The starting design was a 117-residue nanobody modelled against ADP ribosylation factor like GTPase 16 from Myotis myotis. It sat side-on, using framework residues as well as all three CDRs.

Target sequence: MGPIWPSYYGNCRSLLFMIDASNPTQLSAACAQLLGLLSAEPLAEAQVLILFNKTDLSCYMTVEEMKSLIRLPDIIACAKQNITVADISARTGTGLTQVLRWLQDTHGAG

Starting nanobody: EVQLVESGGGLVQTGGSLRLSCTASGSSLDFLLMGWYRQVPGTQYELVAGISNGGKPFYEDSVKGRFTISRDNAKNTLYLQMNSLKPEDTGMYYCAGVDQRFVKASWGQGTQVTVSS

Structure prediction before any mutation:
């Protein structure tokens, strides 16, 4: 038996995964959670949007350094899912349009 | 789980106005962004307007200047004020939101807007 997921994951075709870009100390745990989700059989055909949020806040590590540290390009290349990445600030609205259009494109799509 | 419920749709003549509401239920809500979409059956969804947690709005060109998106966090409600309505604005209007606590977007069931010529 696979992991017990909350029931609202069933038949999920559009998955959003948040990473706090202002807090690199959580990056290792976030990466482990991401890999677990991408390996879950019920989510194998999901379209995935990875969000690096809070990009407006100062941080000692850039978003590009975070992506390199977790080897995000390798994760994307090896995943079964179609993965899109967006750098956003919900506070300032940066990247808002990209997320809204992703939702438009993935909602109701087969 | 968050539930989104739209209201305020109806039949209106060209040039008229409607105000749509989208109320979020469930636990305390911390939507990073919310948006309004519309669809004529058998067509793709069209993004109409969006708003970030910080209040930054976005509008598609076809509605810019006529529609205003806003949110009232005390009431957990998203609004779409629609003025100068055209028959082209006819469709089922849905709200959607992204909450940082959940792994998928929440979508409402829709409210019908019909603009007669």
């Amino acid at each position: 038996m696979g992991p017990i997921w909350p029931s609202y994951y069933g038949n999920c075709r559009s998955l959003l995964f948040m990473i706090d870009a202002s807090n690199p100390t959580q990056l290792s745990a976030a990466c482990a959670q991401l890999l677990g989700l991408l390996s879950a059989e019920p989510l194998a055909e999901a379209q995935v949007l990875i969000l690096f949020n809070k990009t407006d806040l100062s941080c000692y590590m850039t978003v590009e350094e975070m992506k390199s540290l977790i080897r995000l390009p390798d994760i994307i290349a090896c995943a079964k899912q179609n993965i899109t990445v967006a750098d956003i600030s919900a506070r300032t609205g940066t990247g808002l349009t990209q997320v809204l259009r992703w939702l438009q494109d993935t909602h109701g799509a087969g | 789980e968050v539930q989104l419920v739209e209201s305020g749709g109806g039949l209106v003549q060209t040039g008229g106005s409607l105000r749509l509401s989208c109320t979020a239920s469930g636990s305390s809500l911390d939507f990073l962004l919310m948006g309004w979409y519309r669809q004529v059956p058998g067509t793709q969804y069209e993004l109409v307007a969006g708003i970030s947690n910080g209040g930054k709005p976005f509008y598609e060109d076809s509605v810019k200047g006529r529609f205003t998106i806003s949110r009232d966090n005390a009431k957990n409600t998203l609004y779409l004020q629609m003025n100068s309505l055209k028959p082209e604005d006819t469709g089922m209007y849905y709200c959607a939101g992204v909450d940082q606590r959940f792994v998928k977007a929440s979508w409402g069931q829709g409210t019908q807007v019909t603009v007669s010529s």

Numbering runs sequentially along each chain, with no antibody scheme. L33, Y37, Y45, L47 and W107 lay along the target helix spanning L96 to Q104 and the H107 beyond it, while E60 formed a salt bridge with target R101. CDR2 rested on the target loop around A90, and CDR3 paired backbone to backbone with the target strand at L16.

All structures and binding changes here were predicted by computer, and none was measured. Each design was built on the incumbent, meaning the best design so far, and compared with it. Mutations always refer to the nanobody.

The first design combined S52T and V103R. S52 had hydrogen-bonded to the backbone of target A90, and V103 had packed against target L15 and made the backbone bond to L16. The pair was predicted to be strongly detrimental to binding, so the start remained the incumbent. T52 touched target L96 instead, and R103 only grazed the strand. Losing both anchors probably mattered, though neither mutation could be blamed alone.

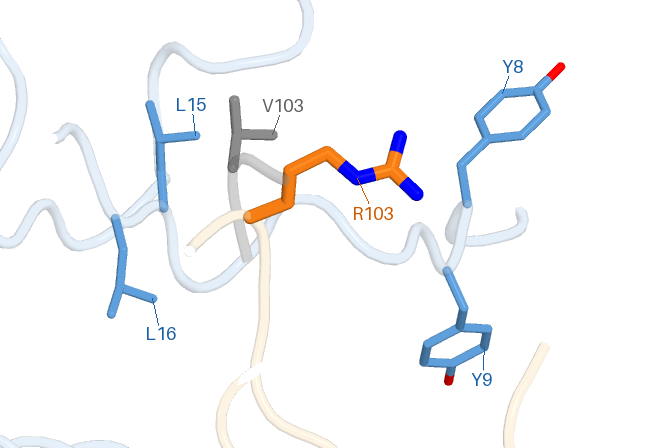
V103R near target Y8, Y9, L15 and L16, with the old side chain gray, the new one orange and target residues blue. These views use one predicted model apiece and draw its polar contacts as dashes; the text counts only contacts that most of the models share.

Next, S52T was paired with G54E, replacing both residues that hydrogen-bonded to the backbone of target A90. According to the prediction, the nanobody held the target about as well as before, and the incumbent stayed. T52 kept its bond and added target L96, while E54 traded its backbone bond for packing against target A90 and R91. Threonine could evidently do serine's job here.

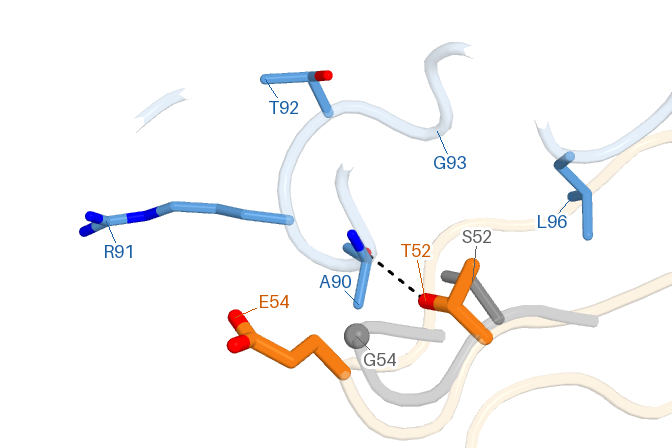
S52T and G54E beside target A90, R91 and L96.

V103R then came with K104E. V103 had held the target strand, and K104 had packed against target Y8 and C12. Predicted binding improved, and this became the incumbent. R103 kept the backbone bond to target L16 and packed against F17, while E104 lay loosely near target R13. Given the first design, arginine may have been easier to accommodate once its neighbor was acidic, particularly with a target arginine nearby.

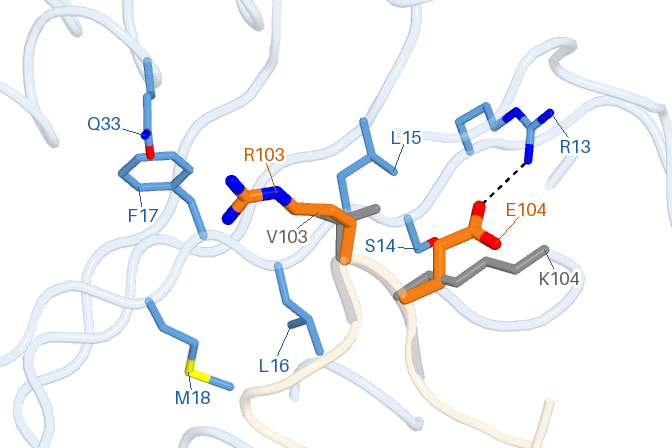
V103R and K104E along the target strand from R13 to M18.

D99G and Q100E changed two CDR3 residues that had only brushed target M18. The pair was judged likely to weaken binding and was dropped. G99 made no consistent contact, E100 remained peripheral, and R103 lost target F17. A glycine may have loosened the loop, but the contacts offered little explanation.

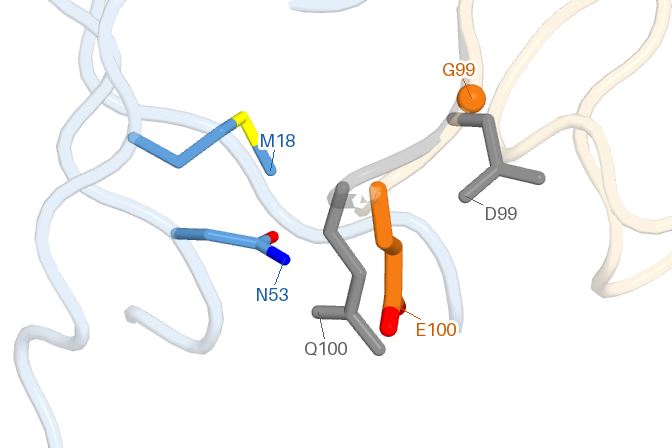
D99G and Q100E near target M18 and N53.

L33I, G35Y, G50N and G54I came together. L33 had packed against target L96, V99 and L100, G35 and G50 had grazed target L100, and G54 had bonded to target A90. According to the prediction, this nanobody was far worse at holding the target, and it was discarded. The model could not place it reliably. Side chains at 35 and 50 plausibly crowded the space that the glycines had left for the helix.

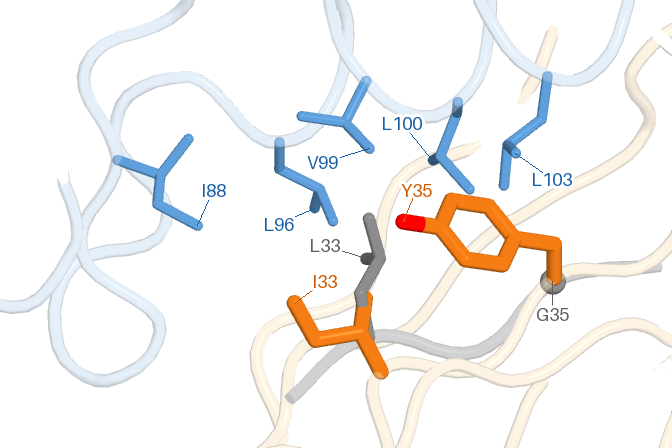
G35Y and L33I laid onto the earlier pose, near target L96, V99, L100 and L103.

M34F and V98W enlarged a residue that had hardly touched target L100 and one that had packed against target L16. Predicted binding held steady, and the incumbent stayed. F34 remained marginal, while W98 reached target L16, M18 and L51. However, L32 lost target M18, K56 lost target G93, and W107 lost its hydrogen bond to target H107, so the gains and losses may have cancelled.

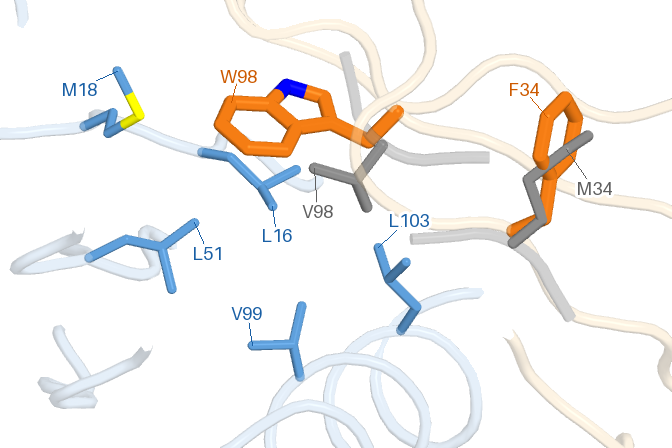
V98W and M34F near target L16, M18, L51 and L103.

The next design carried L32I, G35I, F58Y and R103Y. L32 had packed against target M18 and A90, G35 had grazed target L100, F58 had rested on target T97, and R103 had held target L16 and F17. The set was predicted to be strongly detrimental and was dropped. No trustworthy pose emerged. Bulk at 35 was again a suspect, though the other mutations could not be cleared.

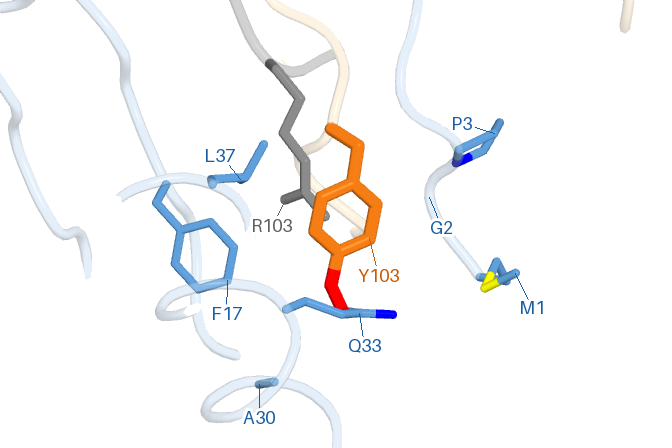
R103Y near target F17, A30, Q33 and L37.

S52Y and E104D replaced the serine bonded to target A90 and shortened the glutamate near target R13. The prediction made the nanobody worse at holding the target, so neither was kept. Y52 touched only target L96, with no hydrogen bond, and D104 grazed target I4 and L16. F102 gained hydrophobic contacts, but L32 lost target M18 and V98 lost target L16. That suggested a rearranged CDR3 as well as a lost CDR2 anchor.

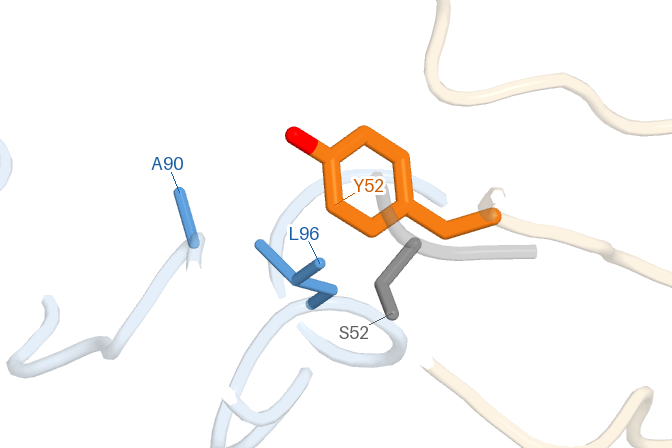
S52Y beside target A90 and L96.

L32Y, G35A, G54S and F58W followed. L32 and G54 had both contacted target A90, with L32 also on M18, while G35 had grazed target L100 and F58 had rested on target T97. Predicted binding deteriorated sharply, and the incumbent stayed. A35 packed against target L100 and W58 kept target T97, but Y32 and S54 had no lasting contact, and S52 lost its bond to target A90. The hold on that loop seemed to have given way.

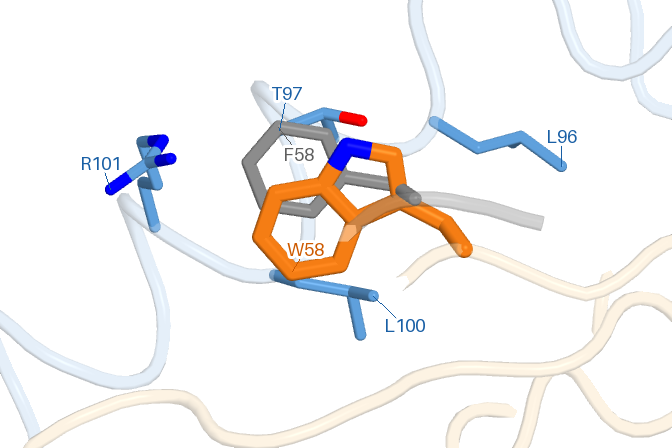
F58W near target L96, T97, L100 and R101.

S52Y returned with F58H, changing the serine on target A90 and the phenylalanine on target T97. The pair was judged likely to benefit binding and became the incumbent. This time Y52 packed against target S89, A90, G93 and L96 and hydrogen-bonded to the backbone of T94 and L96. H58 hydrogen-bonded to target T97, which phenylalanine's side chain could not do. Since tyrosine had sat differently alongside F58 and D104, its value apparently depended on the rest of the design.

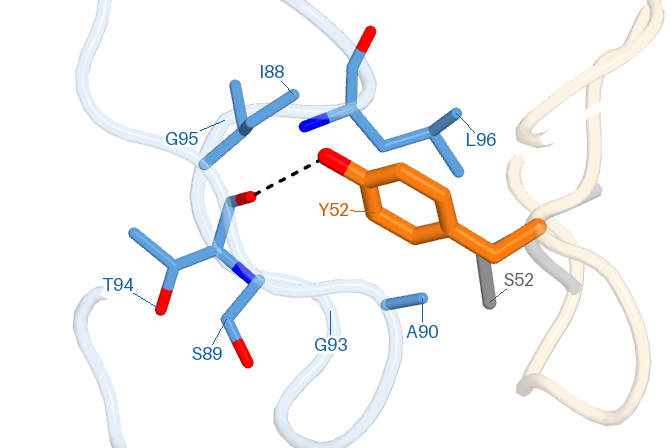
S52Y against the target segment from I88 to L96.

Then came L33I, G54E, P57T and Q100P. In the incumbent, L33 had packed against target L96 and V99, Q100 had touched target M18, and G54 and P57 had made no consistent contact. According to the prediction, the nanobody held the target better, and all four were carried forward. I33 covered target L96, V99 and L100, E54 packed against target A90, T57 grazed target L96, and P100 kept target M18. K56 regained target T92 and G93, although Y52 lost its bond to target L96. Closer packing over the helix and loop was a plausible reason, with no single mutation isolated.

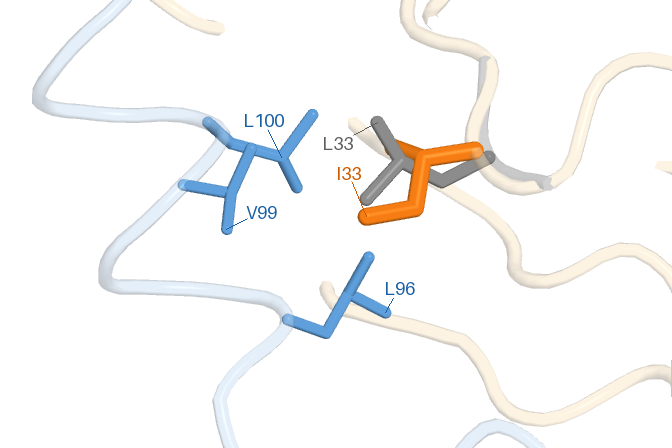
L33I against target L96, V99 and L100.

Y52T, R103A, E104Y and A105Y changed both ends of the interface. Y52 had filled the target's A90 loop, R103 had held target L16 and F17, E104 had by now formed a salt bridge with target R13, and A105 had touched target L103. Predicted binding fell steeply, and the design was dropped. The pose shifted, the strand's backbone bond and the salt bridge vanished, and I33 lost target L96 and V99. T52 bonded to target A90, and Y105 reached target S14 and W102, but these apparently could not compensate.

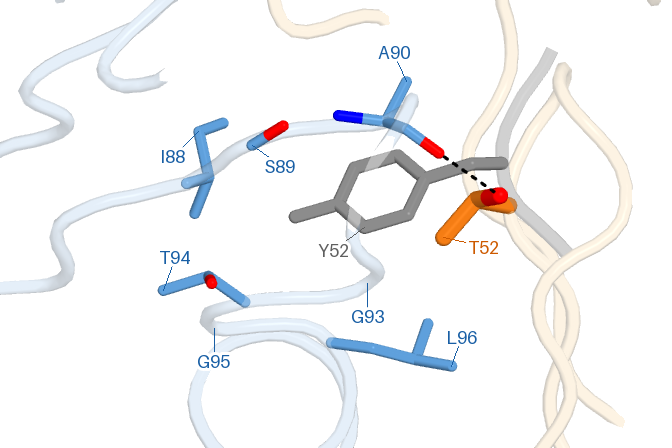
Y52T beside the target segment from I88 to L96.

Y52S and V98T restored the original serine in the target's A90 loop and put a polar residue where valine had packed against target L16. The pair was expected to be detrimental to binding and was not kept. S52 bonded to target A90 again but covered much less of the loop. T98 packed against target L16 and L103, where a hydroxyl was probably a poor match. Either change could have contributed.

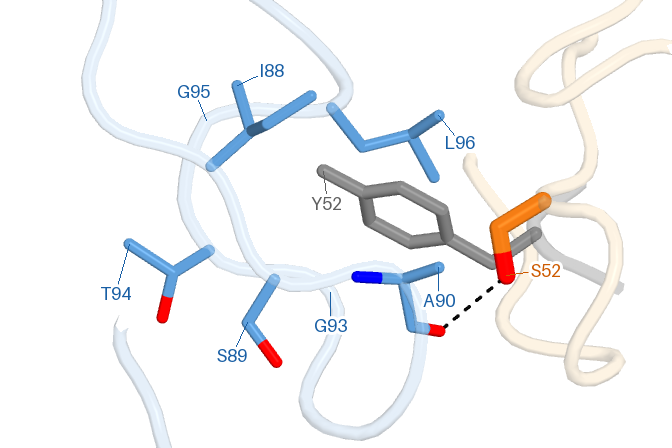
Y52S beside the target segment from I88 to L96.

G35I and E54I replaced the glycine grazing target L100 and the glutamate on target A90. The prediction made the nanobody far worse at holding the target, and the incumbent stayed. The model again found no dependable pose, as with the earlier large side chains at 35.

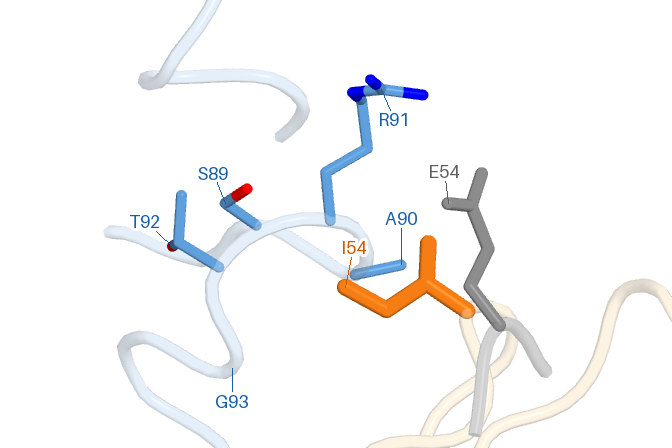
E54I laid onto the earlier pose, beside the target segment from S89 to G93.

E54I was also tried with F102N, changing the glutamate on target A90 and a phenylalanine that had only brushed target L16. Predicted binding held steady, so neither was adopted. I54 packed against target A90 and R91, and N102 stayed peripheral. Position 54 apparently did not need its charge, which pointed to G35I as the likelier problem in the previous design.

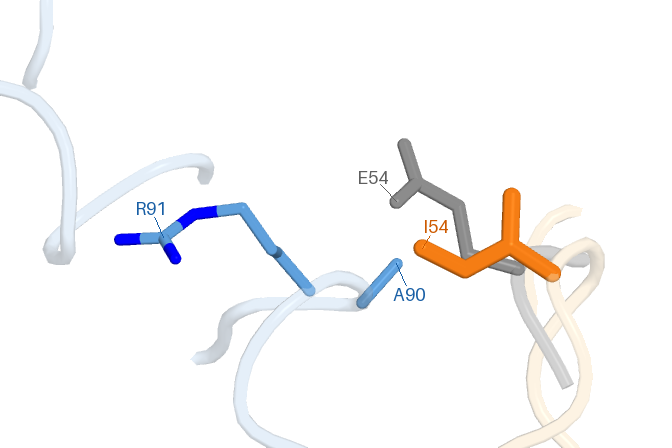
E54I against target A90 and R91.

G50S and Y52F added a side chain where glycine had grazed target L96 and L100, and removed the hydroxyl from the tyrosine bonded to target T94. The pair was predicted to be strongly detrimental and was dropped. The pose shifted, with S50 pressing on target L100 and F52 retaining only target L96. Y37 lost its packing against target L100, and E54 and K56 lost contacts with the target loop. Crowding at 50, the missing hydroxyl, or both could have been responsible.

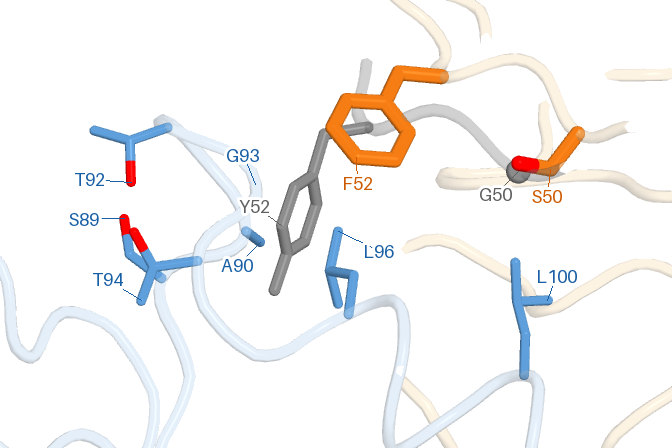
Y52F and G50S near target A90, T94, L96 and L100.

The best design overall carried L33I, S52Y, G54E, P57T, F58H, Q100P, V103R and K104E. It had a confidently modelled interface and was predicted to bind far better than the start.

Final nanobody: EVQLVESGGGLVQTGGSLRLSCTASGSSLDFLIMGWYRQVPGTQYELVAGIYNEGKTHYEDSVKGRFTISRDNAKNTLYLQMNSLKPEDTGMYYCAGVDPRFREASWGQGTQVTVSS

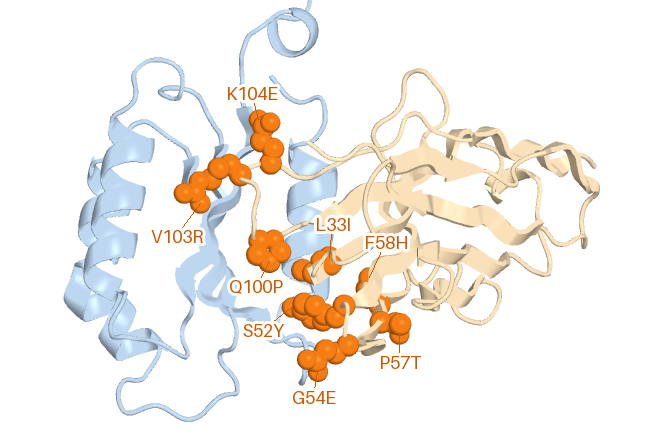
The final complex, with the target pale blue, the nanobody pale orange and the side chains that differ from the start as orange spheres.

The predictions favored covering target L96, V99, L100 and L103 with hydrophobic side chains, supplied by I33, Y37, L47, A105 and W107. Y45 and W107 flanked target H107, and E60 paired with target R101. In CDR2, the favored combination was a tyrosine at 52 to fill the A90 loop and bond to its backbone, with a histidine at 58 to bond to target T97. Along the target strand, the predictions favored a backbone bond from position 103 to target L16, with arginine there and glutamate at 104 facing target R13. Nonpolar residues at 32, 98 and 100 covered target L16 and M18. Positions 34, 54 and 102 appeared more tolerant.

The main things to avoid were side chains at 35 and 50, and changes that cost the hold on the target's strand or A90 loop. Every design that replaced either of those glycines was predicted to bind far worse, although each carried other mutations too.